The starting design was a nanobody directed at a putative ankyrin-like protein. Structures and outcomes were all computed, and none was measured experimentally.

Target: MTDGLSNEVIAGTFDLARQGRLGPLGEMLDAGVPVDVRNPRGDTLLIIAAYAEQTDVVADLIARGADKDAVNANGQTAVSCAVFRRNEPLLRMLLAAGADQDAGAHTAREVADQFQLTEMRAVLDSY

Starting nanobody: QVQLVETGGGLVQAGGSLRLSCVASGGSGSIELVGWFRQAPGKERDFVAGIYIENGDTYYQDSVKGRFTISRDNAKNTVYLQMNSLKPEDTAVYYCKALAFVGVDRTRIEYVWGRGTLVTVSS

In silico complex, binder last:
């Protein structure tokens, strides 16, 4: 499905997710940008939105059926990004939606342990 | 490649103060999180404080809260640890550690340690 999409359209769609531009992002998805489209680093829109702490975008992407367990080239997932940012509401949203906290090469637990993100570790342990 | 150098360690009397510096080079603009850790003789390395470079948010180990302050000067690529009301149990080698997101989309993780600086607090 991505064969007909230009690099500029894909990059622009990722910019919308990063910026939290929920309306324009939805228009791109409605127009046919795959919800699990990948940038050159293997990120999905969900991973970029999670890293940027755009909680409304994350919720919308989940509702659109985004792969909650997608792993980028660096082994990160949306869950591990939420842990890195110490964003408890985002982490709880992802876990409640069924995201696998053990996915990826840099698991959420490893990130939490590396920098003693103890509140995040407590949330992970509660699921 | 990111490199970290700690300075500012030394000998100080109990109740005194020191300020540690962690200077980053070699791609320091990719650093997103810096932490201070310490290792006392015969003990495991222990977390002290962390700071997010972009927004300045901080967090601390309970035992240092109110005595230590982590801060940053992004223009100098430097993270500081201000240590006040020092106690003999604060004696340790202090290390800074960085988490850097590298690559075009800043999605790859690199963890980097400094070489450490010794702090000795005499009674």
């Amino acid at each position: 499905m991505t064969d007909g999409l230009s690099n500029e359209v894909i990059a622009g769609t990722f910019d919308l997710a990063r910026q939290g531009r929920l309306g324009p992002l939805g228009e791109m998805l409605d127009a046919g940008v795959p919800v699990d489209v990948r940038n050159p680093r293997g990120d999905t829109l969900l991973i970029i939105a999670a890293y940027a702490e755009q909680t409304d975008v994350v919720a919308d992407l989940i509702a659109r059926g985004a792969d909650k367990d997608a792993v980028n080239a660096n082994g990160q997932t949306a869950v591990s990004c939420a842990v890195f940012r110490r964003n408890e509401p985002l982490l709880r949203m992802l876990l409640a939606a069924g995201a696998d906290q053990d996915a990826g090469a840099h698991t959420a637990r490893e990130v939490a342990d590396q920098f003693q993100l103890t509140e995040m570790r407590a949330v992970l342990d509660s699921y | 490649q990111v490199q970290l150098v700690e300075t500012g360690g030394g000998l100080v009397q109990a109740g005194g103060s020191l300020r540690l510096s962690c200077v980053a080079s070699g791609g320091s603009g990719s650093i997103e999180l810096v932490g201070w850790f310490r290792q006392a003789p015969g003990k495991e390395r222990d977390f002290v404080a962390g700071i997010y470079i972009e927004n300045g948010d901080t967090y601390y180990q309970d035992s240092v809260k109110g005595r230590f302050t982590i801060s940053r000067d992004n223009a100098k690529n430097t993270v500081y640890l201000q240590m006040n009301s020092l106690k003999p149990e604060d004696t340790a080698v202090y290390y800074c550690k960085a988490l850097a997101f590298v690559g075009v989309d800043r999605t790859r993780i690199e963890y980097v340690w400094g070489r450490g600086t010794l702090v000795t607090v005499s009674s």

With each chain numbered sequentially, the nanobody's E32, L33, Y52, L99 and F101 packed around target F84, while L33, K97, L99 and Y111 met target F115. Nanobody E54 formed a salt bridge with target R85, and CDR3 reached target R41, N74 and H106. This design was the first reference, the running best against which a variant was compared. Substitutions below always belong to the nanobody.

## Variant 1

Y52H in CDR2 accompanied A98D and G103L in CDR3. Y52 had hydrogen-bonded to the target's F84 backbone and packed against F84 and R86; A98 grazed F115, and G103 had no stable partner. The variant ranked far worse. It could not be placed reliably, leaving the cause uncertain.

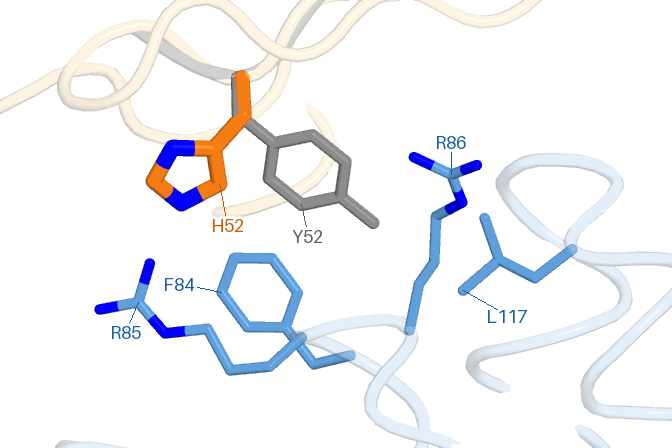
Y52H overlaid on the reference pose near target F84 and R86, with the old side chain gray, the new one orange and target residues blue. Throughout, dashed lines are the polar contacts of just the one model drawn; some don't hold up in repeat predictions, and the text doesn't count them.

## Variant 2

E32L, L33G and G35P altered CDR1, where E32 and L33 had rested on target F84, L33 also on F115, and G35 lay at the edge of F115. Predicted affinity fell sharply. No dependable pose emerged; lost leucine packing or backbone strain from proline may have contributed.

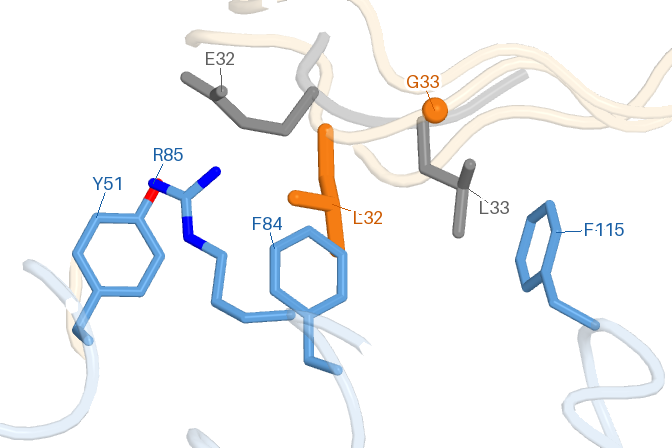
E32L and L33G overlaid on the reference pose near target F84 and F115.

## Variant 3

Y52P and K97S replaced two hydrogen-bonding residues: Y52 bonded to the target's F84 backbone, while K97 in CDR3 bonded twice to Q114 and packed on F115. The calculation strongly disfavored the pair. The pose was uncertain, but both replacements were probably too short to preserve those contacts.

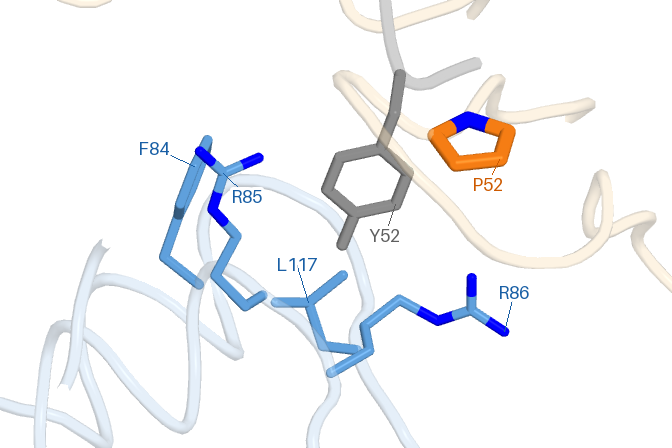
Y52P overlaid on the reference pose near target F84 and R86.

## Variant 4

V34M changed a CDR1 residue that brushed target F115, and Y52E exchanged the ring against F84 and R86 for an acid. The variant ranked much lower and had no credible pose. Any attraction to R86 apparently failed to offset the other effects.

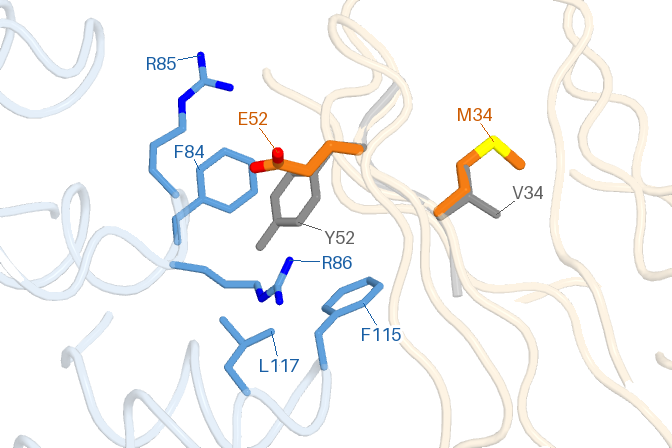
Y52E and V34M overlaid on the reference pose near target F84, R86 and F115.

## Variant 5

V102Y, R106K and T107G all lay in CDR3. Only T107 had made a steady contact, a backbone hydrogen bond to target N74. The variant ranked better and became the reference. Y102 found no stable partner, K106 grazed target A73, and G107 lightly touched A73, N74 and G75. These sparse contacts did not explain the gain.

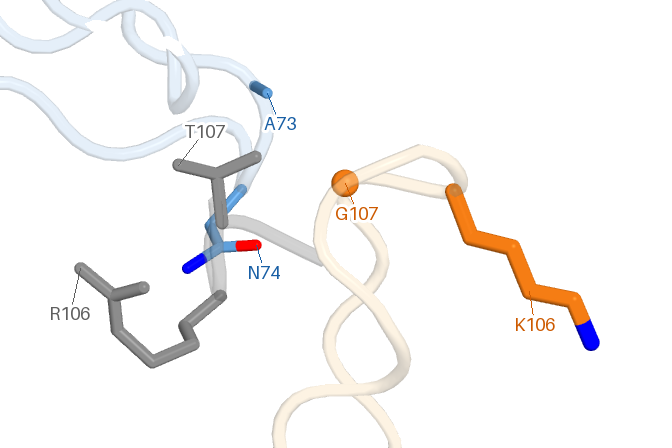
T107G and R106K near target A73 and N74, with the earlier nanobody overlaid on the new pose.

## Variant 6

V34Y enlarged the residue skirting target F115, and D105G removed a CDR3 acid that had no steady contact in the current reference. Predicted affinity fell. Y34 still only brushed F115, and G105 grazed target A73 and N74, offering no clear explanation.

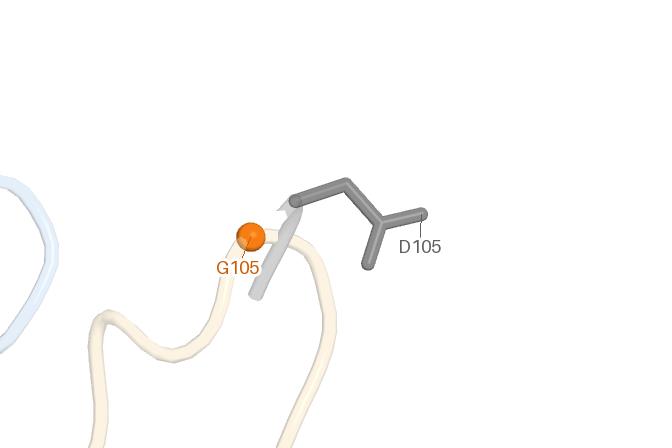
D105G, with no target residue close enough to be drawn.

## Variant 7

G35T, T58Q and I109F spanned all three loops. G35 and T58 had lightly touched target F115 and R86, respectively, and I109 packed on H106. The combination was predicted to be severely damaging. All three added bulk, but without a reliable pose, crowding remained a conjecture.

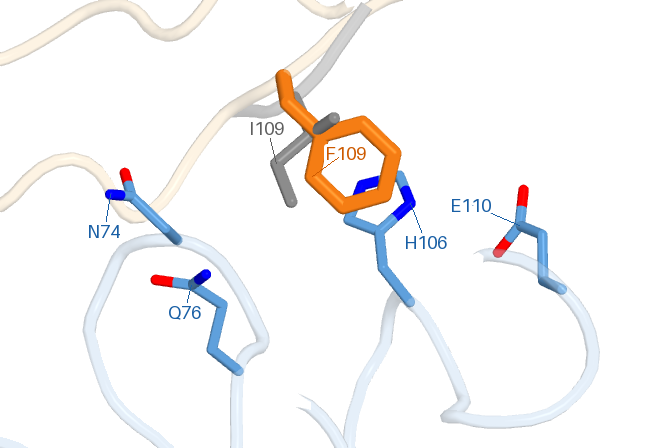
I109F overlaid on the reference pose near target Q76 and H106.

## Variant 8

E54F, L99Q and I109T affected the salt bridge to target R85 and the packing on F115 and H106, respectively. The variant ranked far lower. F54 merely grazed R85, although Q99 packed on F84 and F115 and T109 still met H106. Framework F37 and F47 also gained contacts around target Q116. The lost charge pair and more polar packing residues plausibly outweighed these additions.

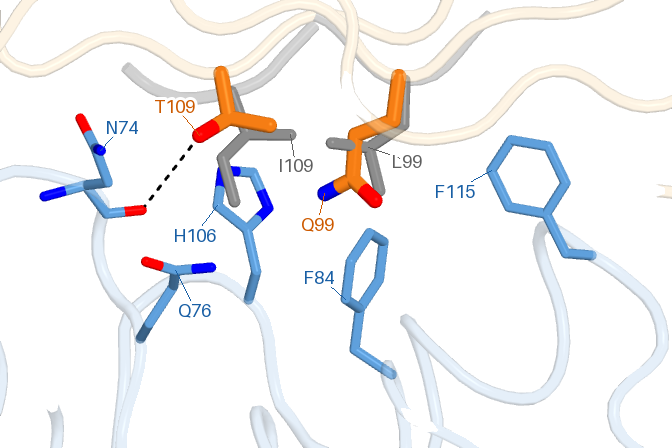
L99Q and I109T near target F84, H106 and F115.

## Variant 9

G35M and G107I put large side chains on two glycines, one bordering target F115, the other A73, N74 and G75. The calculation heavily disfavored them and gave no trustworthy pose. Either site may have lacked room or needed glycine's backbone freedom.

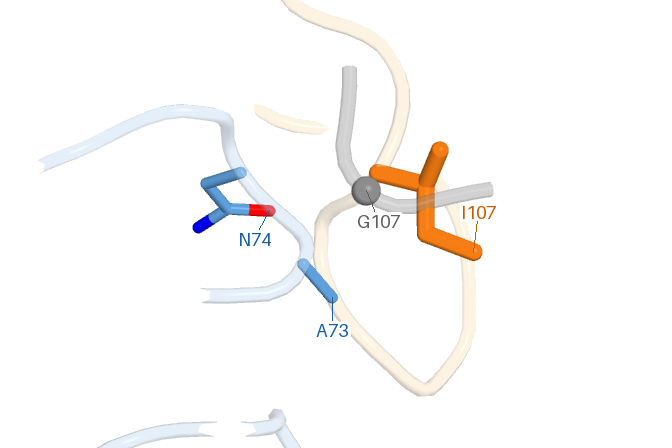
G107I near target A73 and N74.

## Variant 10

N55T, G107Q and I109H came together. N55 in CDR2 had grazed target R85, G107 lay beside N74, and I109 rested on H106. Predicted affinity dropped steeply. The pose was unresolved, though disturbance of this stretch of CDR3 was one possible cause.

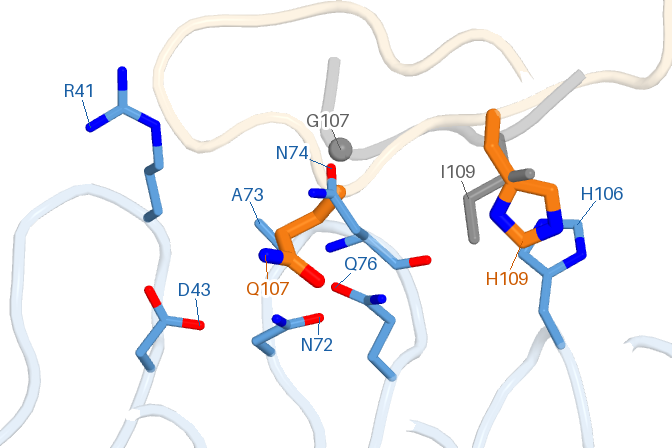
G107Q and I109H overlaid on the reference pose near target N74, Q76 and H106.

## Variant 11

D57Y, K97W and G107Q changed a CDR2 acid paired with target R86, the lysine bonded to Q114, and the glycine beside N74. The variant ranked much worse and could not be positioned with confidence. Losing both a salt bridge and the lysine's hydrogen bonds was probably costly.

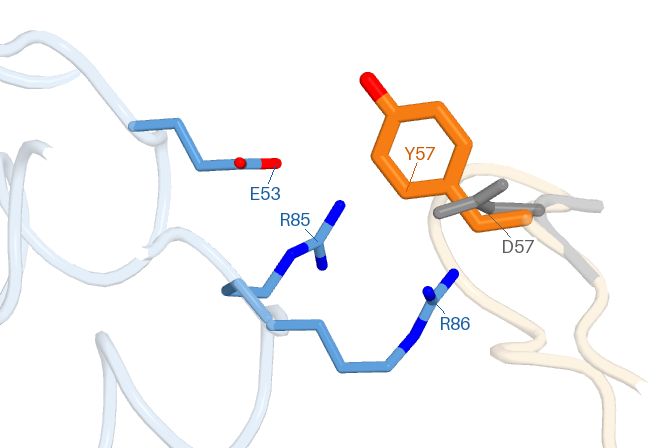
D57Y overlaid on the reference pose near target R85 and R86.

## Variant 12

L99R, F101V and Y111T were combined in CDR3. L99 had packed on target F115, F101 brushed N74 and Q76, and Y111 lay against E110, Q114 and F115. The set was predicted to be highly damaging. No firm pose was found; a new charge and a missing ring beside F115 may have spoiled its nonpolar surroundings.

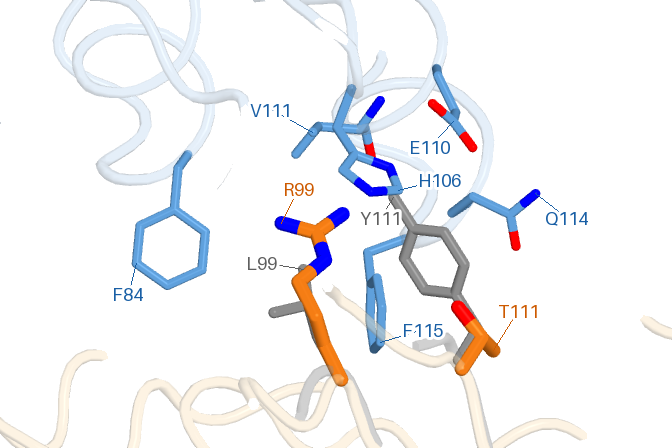
L99R and Y111T overlaid on the reference pose near target F84, Q114 and F115.

## Variant 13

E32M, R108H and Y111N replaced residues that had, respectively, packed on target F84, grazed A73 and N74, and covered E110, Q114 and F115. The variant ranked far lower, with no reliable pose. Asparagine, like threonine before it, probably could not replace the tyrosine's broad surface.

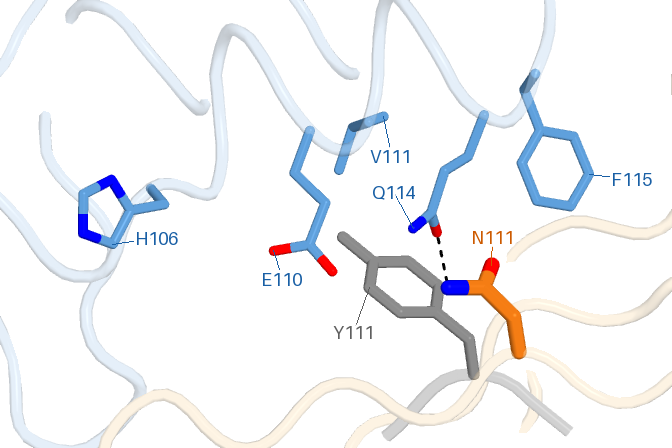
Y111N near target E110, Q114 and F115.

## Variant 14

V34Y, at the margin of target F115, was joined by Y52W and Y59D in CDR2. Y52 had engaged target F84 and R86, while Y59 packed on R86 and L117 and hydrogen-bonded to the F115 backbone. Predicted affinity fell greatly. The pose was indeterminate, but neither replacement offered the tyrosines' combination of ring and hydroxyl.

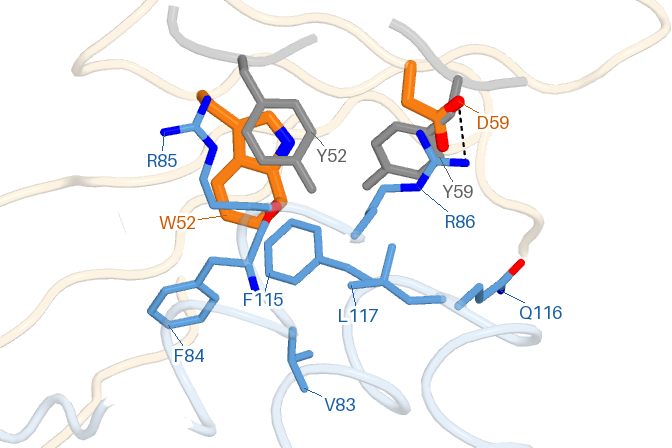
Y52W and Y59D near target F84, R86, F115 and L117.

## Variant 15

I31P and V34Y in CDR1 accompanied K106G in CDR3. I31 had no stable contact, V34 brushed target F115, and K106 grazed A73. The calculation strongly favored this variant, which became the reference. P31 and G106 made no steady contacts, and Y34 remained peripheral. However, the unchanged F101 now packed on target Y51 and S80 and formed a backbone hydrogen bond to Q76. The substitutions may have reshaped the loops and seated CDR3 better, though none could be credited individually.

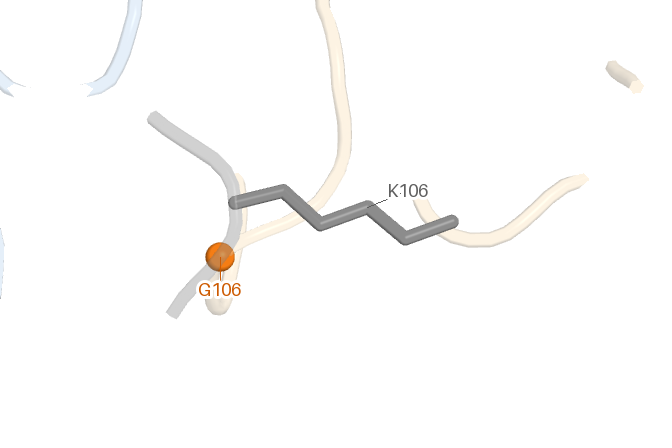
K106G, with the earlier nanobody overlaid on the new pose and no target residue close enough to be drawn.

## Variant 16

Y52R, Y102V and G103L were tested together. Y52 lay against target F84 and R86, Y102 by now hydrogen-bonded to D43 and packed on Y51, and G103 had no steady partner. The variant ranked far worse and lacked a convincing pose. Losing two aromatic contacts and putting a positive charge near R86 were plausible causes.

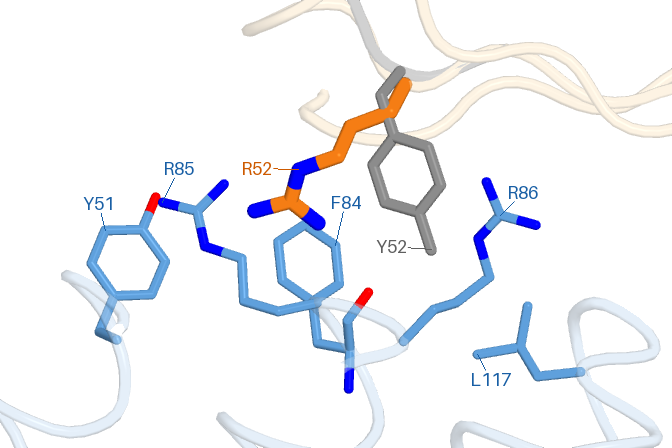
Y52R overlaid on the reference pose near target F84, R85 and R86.

## Variant 17

Y102W enlarged the ring that met target D43 and Y51, and D105L replaced an acid that grazed R41. Predicted affinity rose, and the variant became the reference. W102 packed against target R41, D43, I47, I48, Y51 and Q76, with backbone hydrogen bonds to R41 and N74, while L105 packed on P40 and R41. The wider packing probably outweighed the loss of hydrogen bonds to D43 and, from nanobody Y111, to target E110.

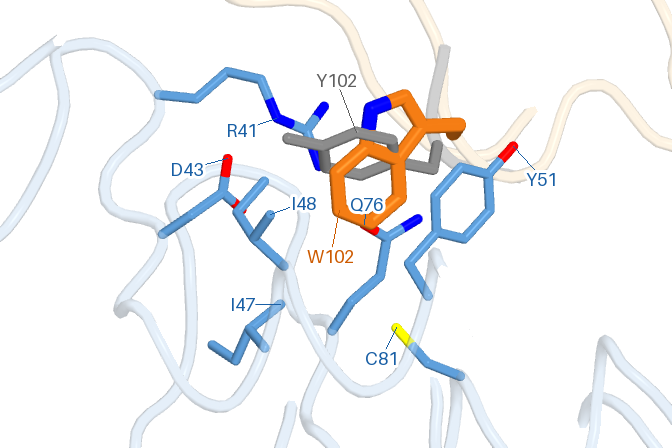
Y102W near target R41, D43, I47, I48, Y51 and Q76.

## The resulting design

Variant 17 was the best overall, ranking far above the start with a confidently predicted interface. Its net substitutions were I31P, V34Y, V102W, D105L, R106G and T107G.

Final nanobody: QVQLVETGGGLVQAGGSLRLSCVASGGSGSPELYGWFRQAPGKERDFVAGIYIENGDTYYQDSVKGRFTISRDNAKNTVYLQMNSLKPEDTAVYYCKALAFWGVLGGRIEYVWGRGTLVTVSS

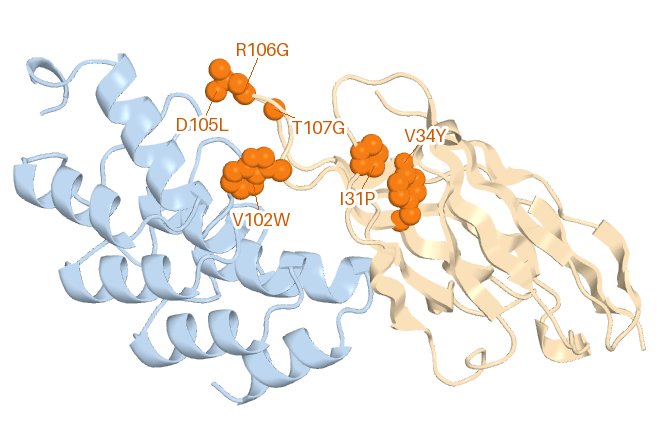
The final complex, with the target pale blue, the nanobody pale orange and side chains that differ from the start as orange spheres.

The predictions favored nonpolar cover for target F84 and F115, supplied by nanobody L33, L99, F101 and Y111. Around this core they favored keeping tyrosines at 52 and 59 and lysine at 97 for hydrogen bonds to the target backbone, and acids at 54 and 57 opposite target R85 and R86. In CDR3 they favored a large aromatic at 102 against target I47, I48 and Y51, together with leucine at 105, glycine at 107 and isoleucine at 109.

Variants that replaced Y52, K97 or Y111, made position 99 polar, or enlarged G35 or G107 were consistently disfavored, making these the changes to avoid. Because substitutions always came in groups, these preferences remain inferences, and context mattered: V34Y appeared in both favored and disfavored variants.